Scientist: The target is a bacterial two-component response regulator: MKKILIVEDHMDIRKLLKMTLEFDDFEIHEAATGDAGWALARELQPDIVLLDVMMPGTLNGLDVCRRIKSDPGMRHTKVVMLTARVQSDDRAAGFVAGADDYLMKPFSTLQVLETIYRMEAAS

The starting design is a 76-residue minibinder: SSEEEEAAELYVELKAFVKNMKPKTRKERIRKKIFQRLLEEIKDVLDEIKESDDEEEREELIREAQLKQALIIIFN

Structure prediction before any mutation:
């Protein structure tokens, strides 16, 4: 059973992502902040992380992505950044931080599933 | 309130939209099921608004209904 960690501060978006992925055989975990997301990533060593770029608090999504990708215990982990539609700088920064792919908000539930299945196949 | 009436009217429109979705793939069928679940939740919230006698609680429930409706509109 693949482990998916969703790190997203907006409760409604986080719920939509969880509902989208519930129809498949995934172990789904959630965090509402970058700090909680990083702590859970270390504990779970997930297969896939859906990670919002812009989150309030100490760690933003790029910080979490860099930490995951620098961790030898999470070399298998695929990170998909959730980005704002008009901010191409976020996509470039995501690639510098080592992100495997991105989803531009607002994304459809179809795009989420396509991305997850692609990440699952590559893992 | 007029916001409550607007949310109820939008619910009817979204319910019709979701009913008329014609999914062809597994991913599209999942999307329709997600929206059907959201509609059930929206209906429950709208029903709860009708039962509430606390104005502050009603305002929060209306907001909750509006946010759930936005998930169908924006993220479909």
């Amino acid at each position: 059973m693949k482990k998916i960690l969703i790190v997203e501060d907006h409760m409604d978006i986080r719920k939509l992502l969880k509902m989208t992925l519930e129809f498949d055989d995934f172990e789904i975990h959630e965090a509402a902040t970058g700090d909680a997301g990083w702590a859970l990533a270390r504990e779970l060593q997930p297969d896939i992380v859906l990670l919002d770029v812009m989150m309030p608090g100490t760690l933003n999504g790029l910080d979490v992505c860099r930490r995951i990708k620098s961790d030898p215990g999470m070399r298998h982990t695929k990170v998909v950044m959730l980005t704002a539609r008009v901010q191409s700088d976020d996509r470039a920064a995501g690639f510098v931080a080592g992100a495997d792919d991105y989803l531009m908000k607002p994304f459809s539930t179809l795009q989420v599933l396509e991305t997850i299945y692609r990440m699952e196949a590559a893992s | 309130s007029s916001e409550e009436e607007e949310a109820a009217e939008l619910y009817v429109e979204l319910k019709a939209f979701v009913k008329n979705m014609k999914p062809k793939t597994r991913k599209e069928r999942i999307r329709k099921k997600i929206f059907q679940r959201l509609l059930e939740e929206i209906k429950d919230v709208l029903d709860e608004i009708k039962e509430s006698d606390d104005e502050e609680e009603r305002e929060e429930l209306i907001r909750e209904a509006q946010l759930k409706q936005a998930l169908i509109i924006i993220f479909n």

Where do they meet?

Colleague: The binder's second helix lies across the target's Met19, Thr20, Phe23, Thr109, Leu110 and Leu113, flanked by salt bridges to target Lys15, Asp24 and Glu114. Its third helix and tail reach target Asp12, Ile13, Leu16, Pro106 and Phe107. All structures here are models, so every effect on binding is a prediction.

Scientist: The start is the current lead for the first step. How does I34V stack up against it?

Colleague: Far ahead in predicted binding, so it becomes the current lead. In the second helix, Ile34 touches target Met19, Thr20 and Thr109, while valine keeps only Met19. However, binder Arg31 now reaches target Thr109, and binder Arg37 reaches target Phe23. The smaller side chain may let the helix settle closer.

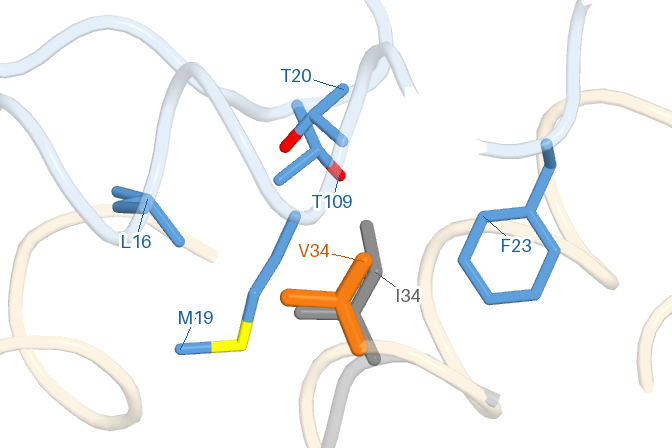
I34V, with the old side chain gray, the new one orange, and target residues including Met19, Thr20 and Thr109 blue. Only one of the repeated predictions is pictured each time, with dashes for its possible hydrogen bonds; a bond that most other predictions lack is treated as absent in the text.

Scientist: Does K68E/L71A favour or disfavour binding?

Colleague: It is predicted to disfavour binding. On the third helix, Glu68 turns a like-charge encounter with target Lys15 into a salt bridge. But Ala71 gives up leucine's contact with target Asp12, and binder Phe75 loses target Ile13. Lost packing may outweigh better charge pairing, though neither edit is isolated.

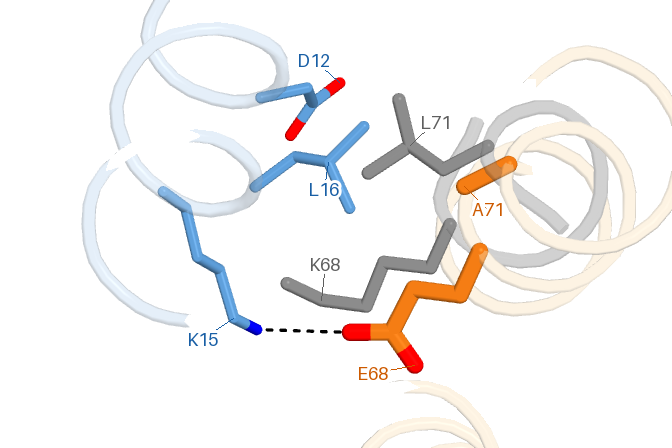
K68E/L71A beside target Asp12, Lys15 and Leu16.

Scientist: With R31N/F75Y, is binding tightened or loosened?

Colleague: Greatly loosened, by the look of the model. In the second helix, Arg31 rests against target Thr109 and Leu110; asparagine hydrogen-bonds to Thr109 but leaves Leu110. In the tail, Tyr75 keeps phenylalanine's partners. That casts suspicion on position 31, without separating the two edits.

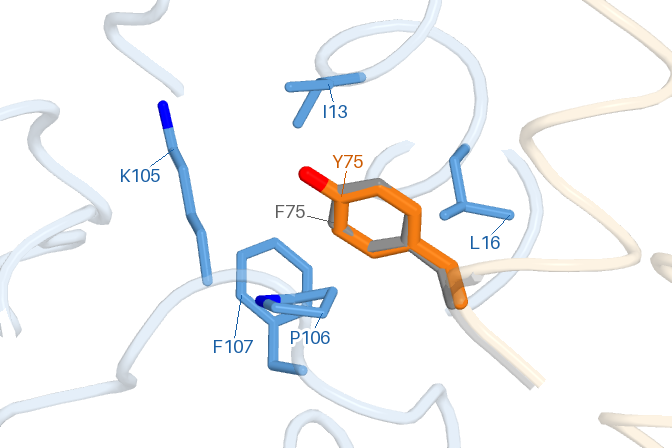
F75Y among target Ile13, Leu16, Pro106 and Phe107.

Scientist: Does K33F make the binder stick better?

Colleague: No, predicted binding gets worse. Both side chains touch target Phe23 from the second helix. With phenylalanine, binder Ile30 gains target Thr20, but binder Arg37 loses Phe23. The new ring may displace a useful neighbour.

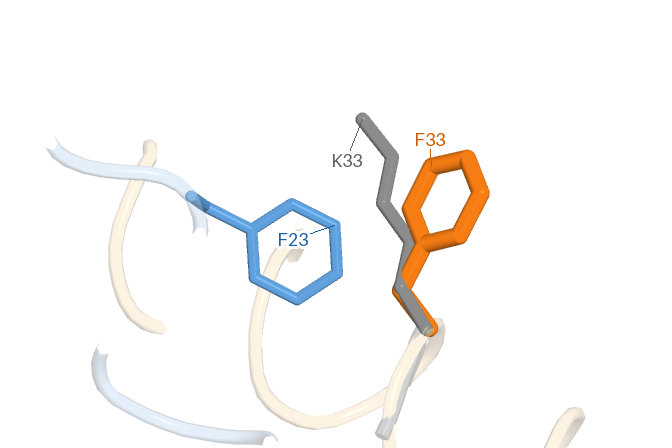
K33F next to target Phe23.

Scientist: True or false: R26Y/L71F binds less tightly than the current lead.

Colleague: True, far less tightly in the prediction, and it has no reliable placement. In the current lead, second-helix Arg26 pairs with target Asp24 and hydrogen-bonds to target Tyr117 and the Phe23 backbone, while binder Leu71 touches target Asp12. Tyrosine cannot reproduce that charged network, and a ring at 71 may crowd the site. Either could be responsible.

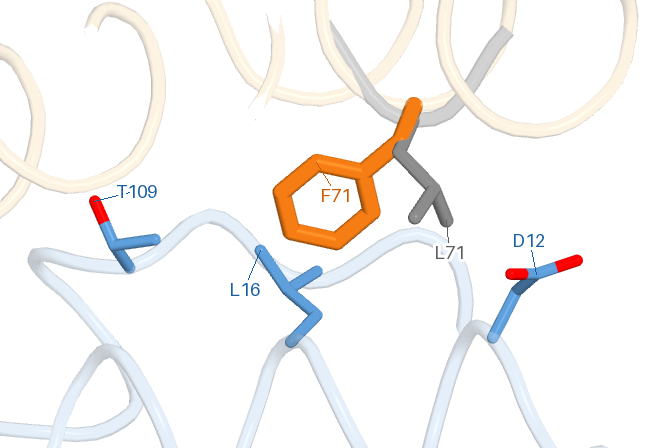
L71F overlaid on the earlier pose, near target Asp12, Leu16 and Thr109.

Scientist: Is R31F likely to hurt the interaction?

Colleague: Yes, it is expected to hurt badly. Arginine lies along target Thr109 and Leu110, whereas the variant's docking is too uncertain to assign contacts. A rigid ring may be a poor substitute for a long, flexible chain with a charged tip.

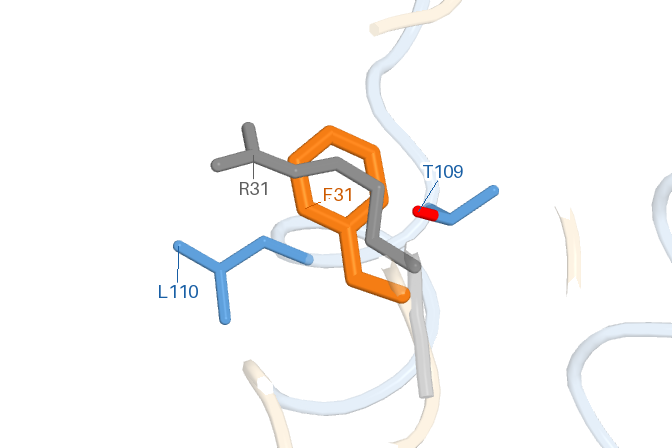
R31F beside target Thr109 and Leu110.

Scientist: How does K27D compare with the current lead?

Colleague: It falls behind in modelled binding. Second-helix Lys27 lies against target Leu113 and Tyr117, and the shorter aspartate keeps only Leu113. It also brings negative charge near target Glu114, which may add repulsion.

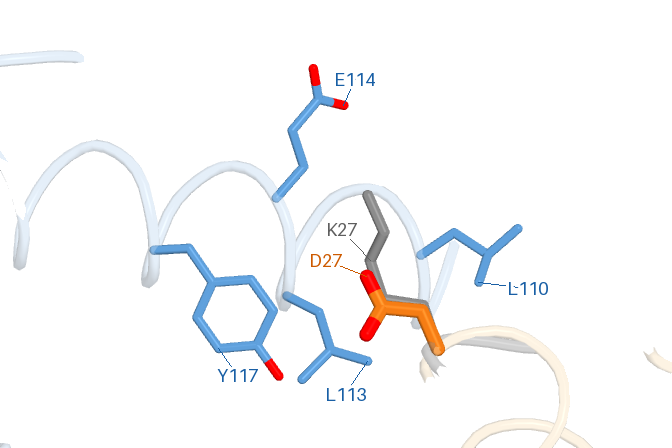
K27D with target Leu113, Glu114 and Tyr117.

Scientist: Is L38E favourable or unfavourable for binding?

Colleague: Strongly unfavourable, as computed. Leu38, on the second helix, sits against target Met19, and with glutamate no dependable binding arrangement emerges. Placing a charge against that greasy side chain is probably costly.

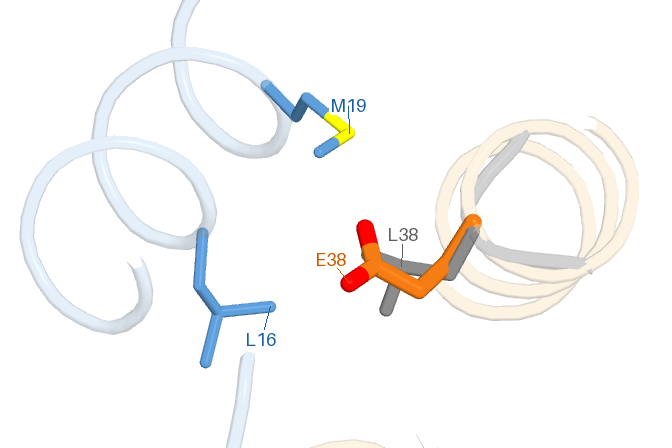
L38E overlaid on the earlier pose, near target Leu16 and Met19.

Scientist: Does F75K tighten or loosen binding?

Colleague: It loosens predicted binding sharply. The binder's Phe75 nestles among target Ile13, Leu16, Pro106 and Phe107, while the lysine variant cannot be placed with confidence. This hydrophobic pocket presumably suits a broad ring much better than a charged chain.

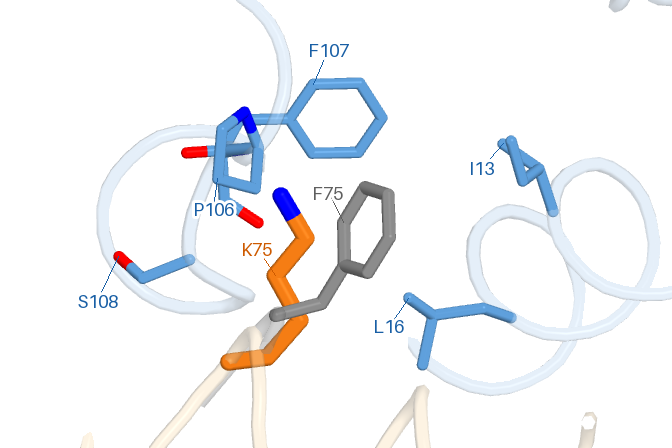
F75K overlaid on the earlier pose, among target Ile13, Leu16, Pro106 and Phe107.

Scientist: Does I30Y improve the binder's grip?

Colleague: No, the computed grip is much worse. Ile30 reaches from the second helix to target Phe23 and Leu113. With tyrosine the model finds no convincing fit, perhaps because the ring is too large for that space.

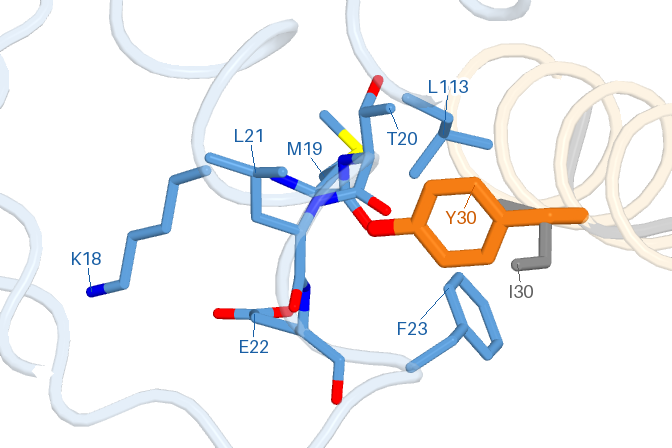
I30Y overlaid on the earlier pose, near target Thr20, Phe23 and Leu113.

Scientist: True or false: E41D weakens binding.

Colleague: False; predicted binding is roughly equal, and the edit is not kept. Second-helix Glu41 forms a salt bridge with target Lys15, while the shorter aspartate makes no lasting contact. That bridge seems to contribute little.

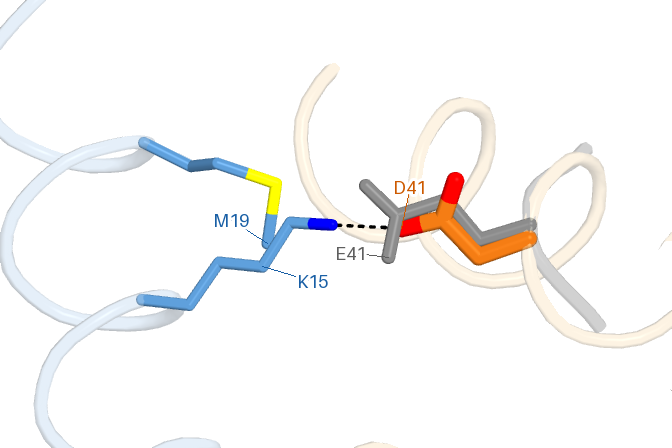
E41D near target Lys15 and Met19.

Scientist: Would R31I harm the interaction?

Colleague: Yes, the predicted harm is large. Isoleucine still touches target Thr109 and Leu110, and Leu110 trades binder Glu28 for binder Lys27. Those contacts don't explain such a drop. As phenylalanine also fares badly, arginine's reach or charge may matter.

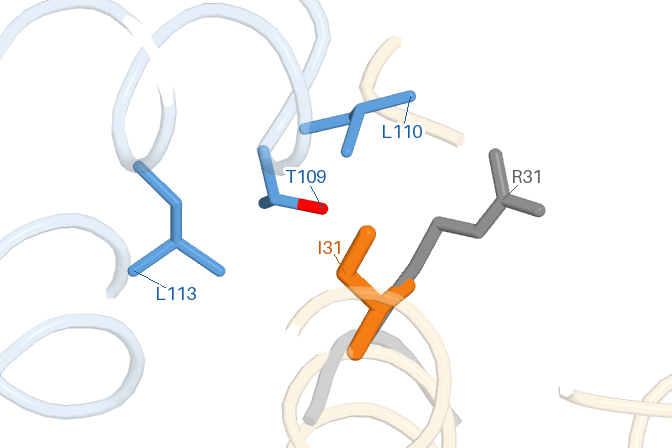
R31I beside target Thr109, Leu110 and Leu113.

Scientist: Where does K27M stand against the current lead?

Colleague: Roughly level in the prediction, so lysine stays. Methionine keeps target Leu113 and Tyr117 and also touches Glu114. Set beside the aspartate result, this suggests that a long side chain serves here with or without positive charge.

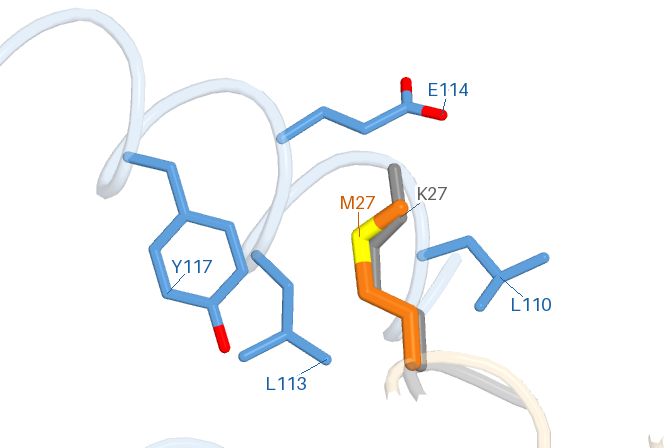
K27M with target Leu113, Glu114 and Tyr117.

Scientist: Does L38W work for or against binding?

Colleague: Heavily against it, in the model. Leucine's contact with target Met19 gives way to an uncertain placement. Tryptophan is hydrophobic but bulky, so, together with glutamate, it implies that both size and polarity matter here.

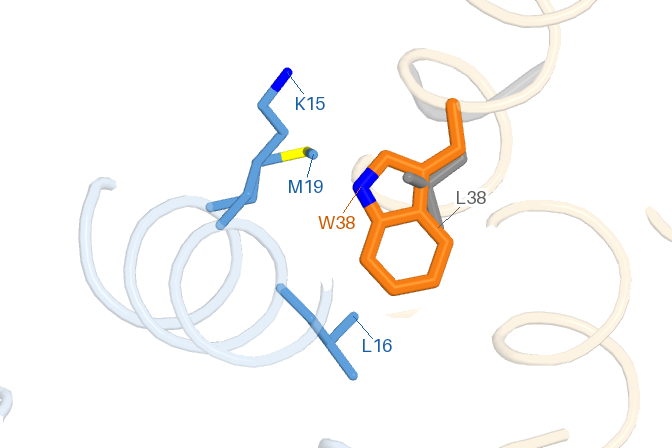
L38W overlaid on the earlier pose, near target Lys15, Leu16 and Met19.

Scientist: With I74F, is binding tighter or looser?

Colleague: Tighter, as predicted, and the edit joins I34V in the current lead. At the end of the third helix, both residues touch target Pro106. No new partner appears, but aromatic faces often sit well against proline rings, which may improve the existing contact.

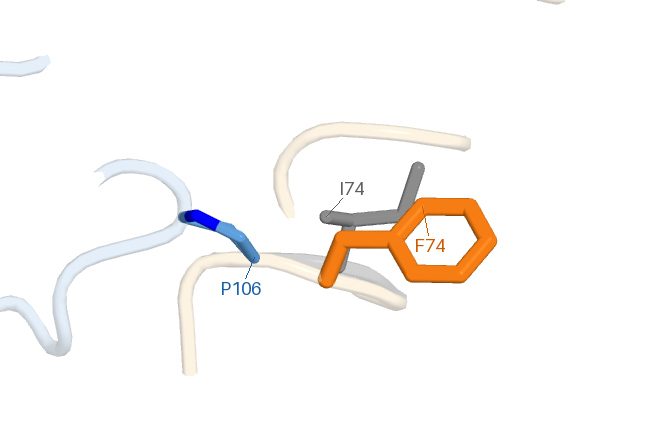
I74F next to target Pro106.

Scientist: On this background, does E41D help the binder stick?

Colleague: No, computed binding stays about where it is, and Glu41 remains. This time aspartate preserves the salt bridge with target Lys15. A level result with or without the bridge again suggests a minor role.

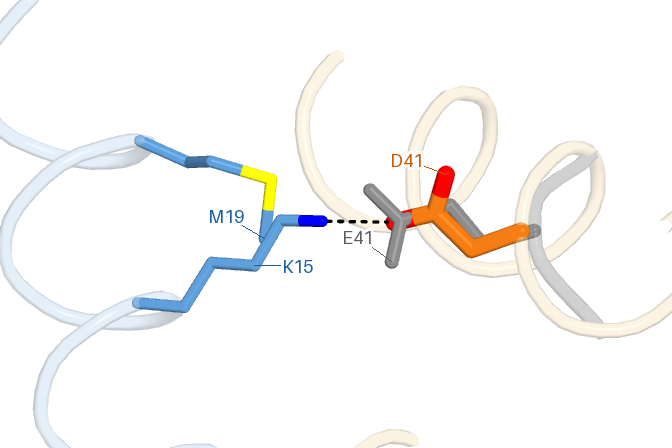
E41D with target Lys15 and Met19.

Scientist: True or false: L67G/F75Y binds less tightly than the current lead.

Colleague: False; it is predicted to bind more tightly, and both edits are carried forward. Third-helix position 67 only grazes target Asp12, as leucine or glycine. Tyr75 keeps the ring's contacts with target Ile13, Leu16, Pro106 and Phe107. The contacts don't explain the gain, and neither edit can take sole credit. Tyrosine is at least tolerated here, which points further toward asparagine as the trouble in R31N/F75Y.

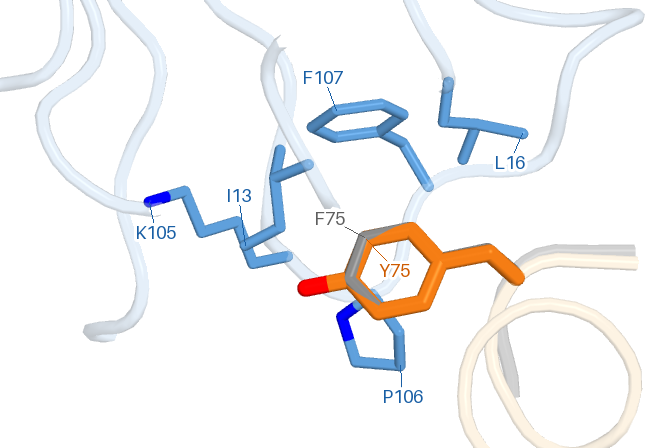
F75Y with target Ile13, Leu16, Pro106 and Phe107.

Scientist: Is I30T/E41A likely to damage the interaction?

Colleague: Yes, severely, according to the prediction. Thr30 still meets target Phe23 and Leu113, but brings a hydroxyl to a hydrophobic spot. Ala41 loses target Lys15, and binder Arg26 loses its hydrogen bond to the target's Phe23 backbone. The E41D steps make threonine the likelier culprit, though that is an inference.

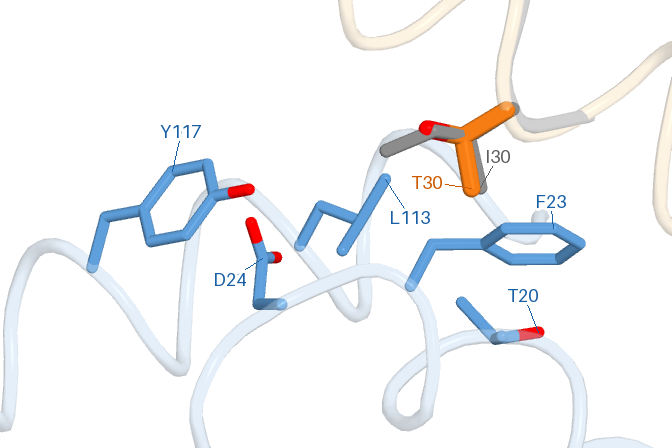
I30T near target Phe23, Asp24, Leu113 and Tyr117.

Scientist: How does F35V/R37P measure up against the current lead?

Colleague: Far behind in predicted binding. Both edits lie in the second helix, where position 35 has no stable target contact either way. Arg37 lies against target Met19 and Phe23 and pairs with Glu22, while proline merely brushes Met19. Binder Arg31 also loses target Leu110, binder Leu71 loses target Leu16, and binder Lys68 is no longer near target Lys15. Such widespread changes suggest that proline distorts the helix, though losing Phe35 could also disturb the fold.

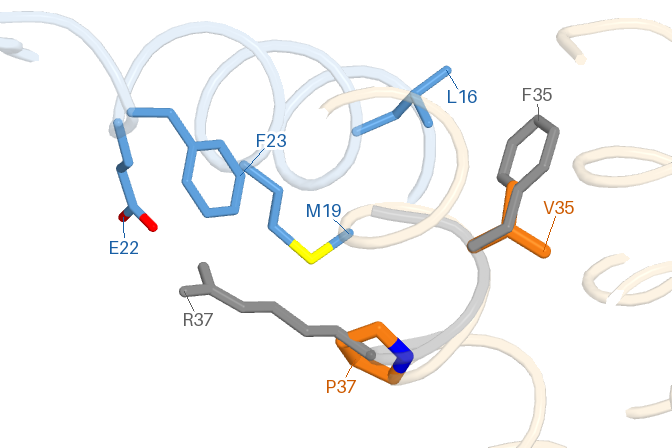
F35V/R37P with target Met19, Glu22 and Phe23.

Scientist: Which design is best overall?

Colleague: I34V/L67G/I74F/F75Y, which has a confidently modelled interface and is predicted to bind far better than the start: SSEEEEAAELYVELKAFVKNMKPKTRKERIRKKVFQRLLEEIKDVLDEIKESDDEEEREELIREAQGKQALIIFYN

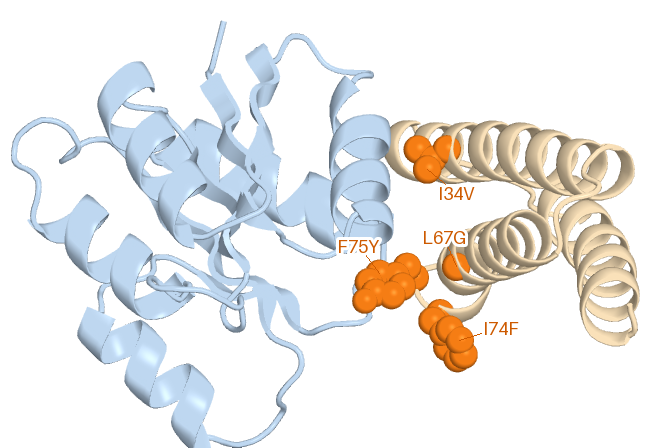
The final complex, with the target pale blue, the binder pale orange and side chains that differ from the start as orange spheres.

Scientist: What does this target want from a binder?

Colleague: The predictions favour modest aliphatic side chains on an unbroken second helix: Ile30 against target Phe23 and Leu113, and Val34 and Leu38 against target Met19. They also favour aromatic rings at binder positions 74 and 75, the first on target Pro106 and the second in the pocket it forms with Ile13, Leu16 and Phe107.

Around that core, binder Arg31 beats every replacement tried. Binder Arg26, Arg37 and Leu71 look worth keeping, although they change only in paired edits. Binder position 27 accepts lysine or methionine, and 41 accepts either acid.

On the binder, the predictions argue against large rings at 30, 31, 33 and 38, acids at 27 and 38, lysine at 75, and probably a polar residue at 30 or proline within the second helix.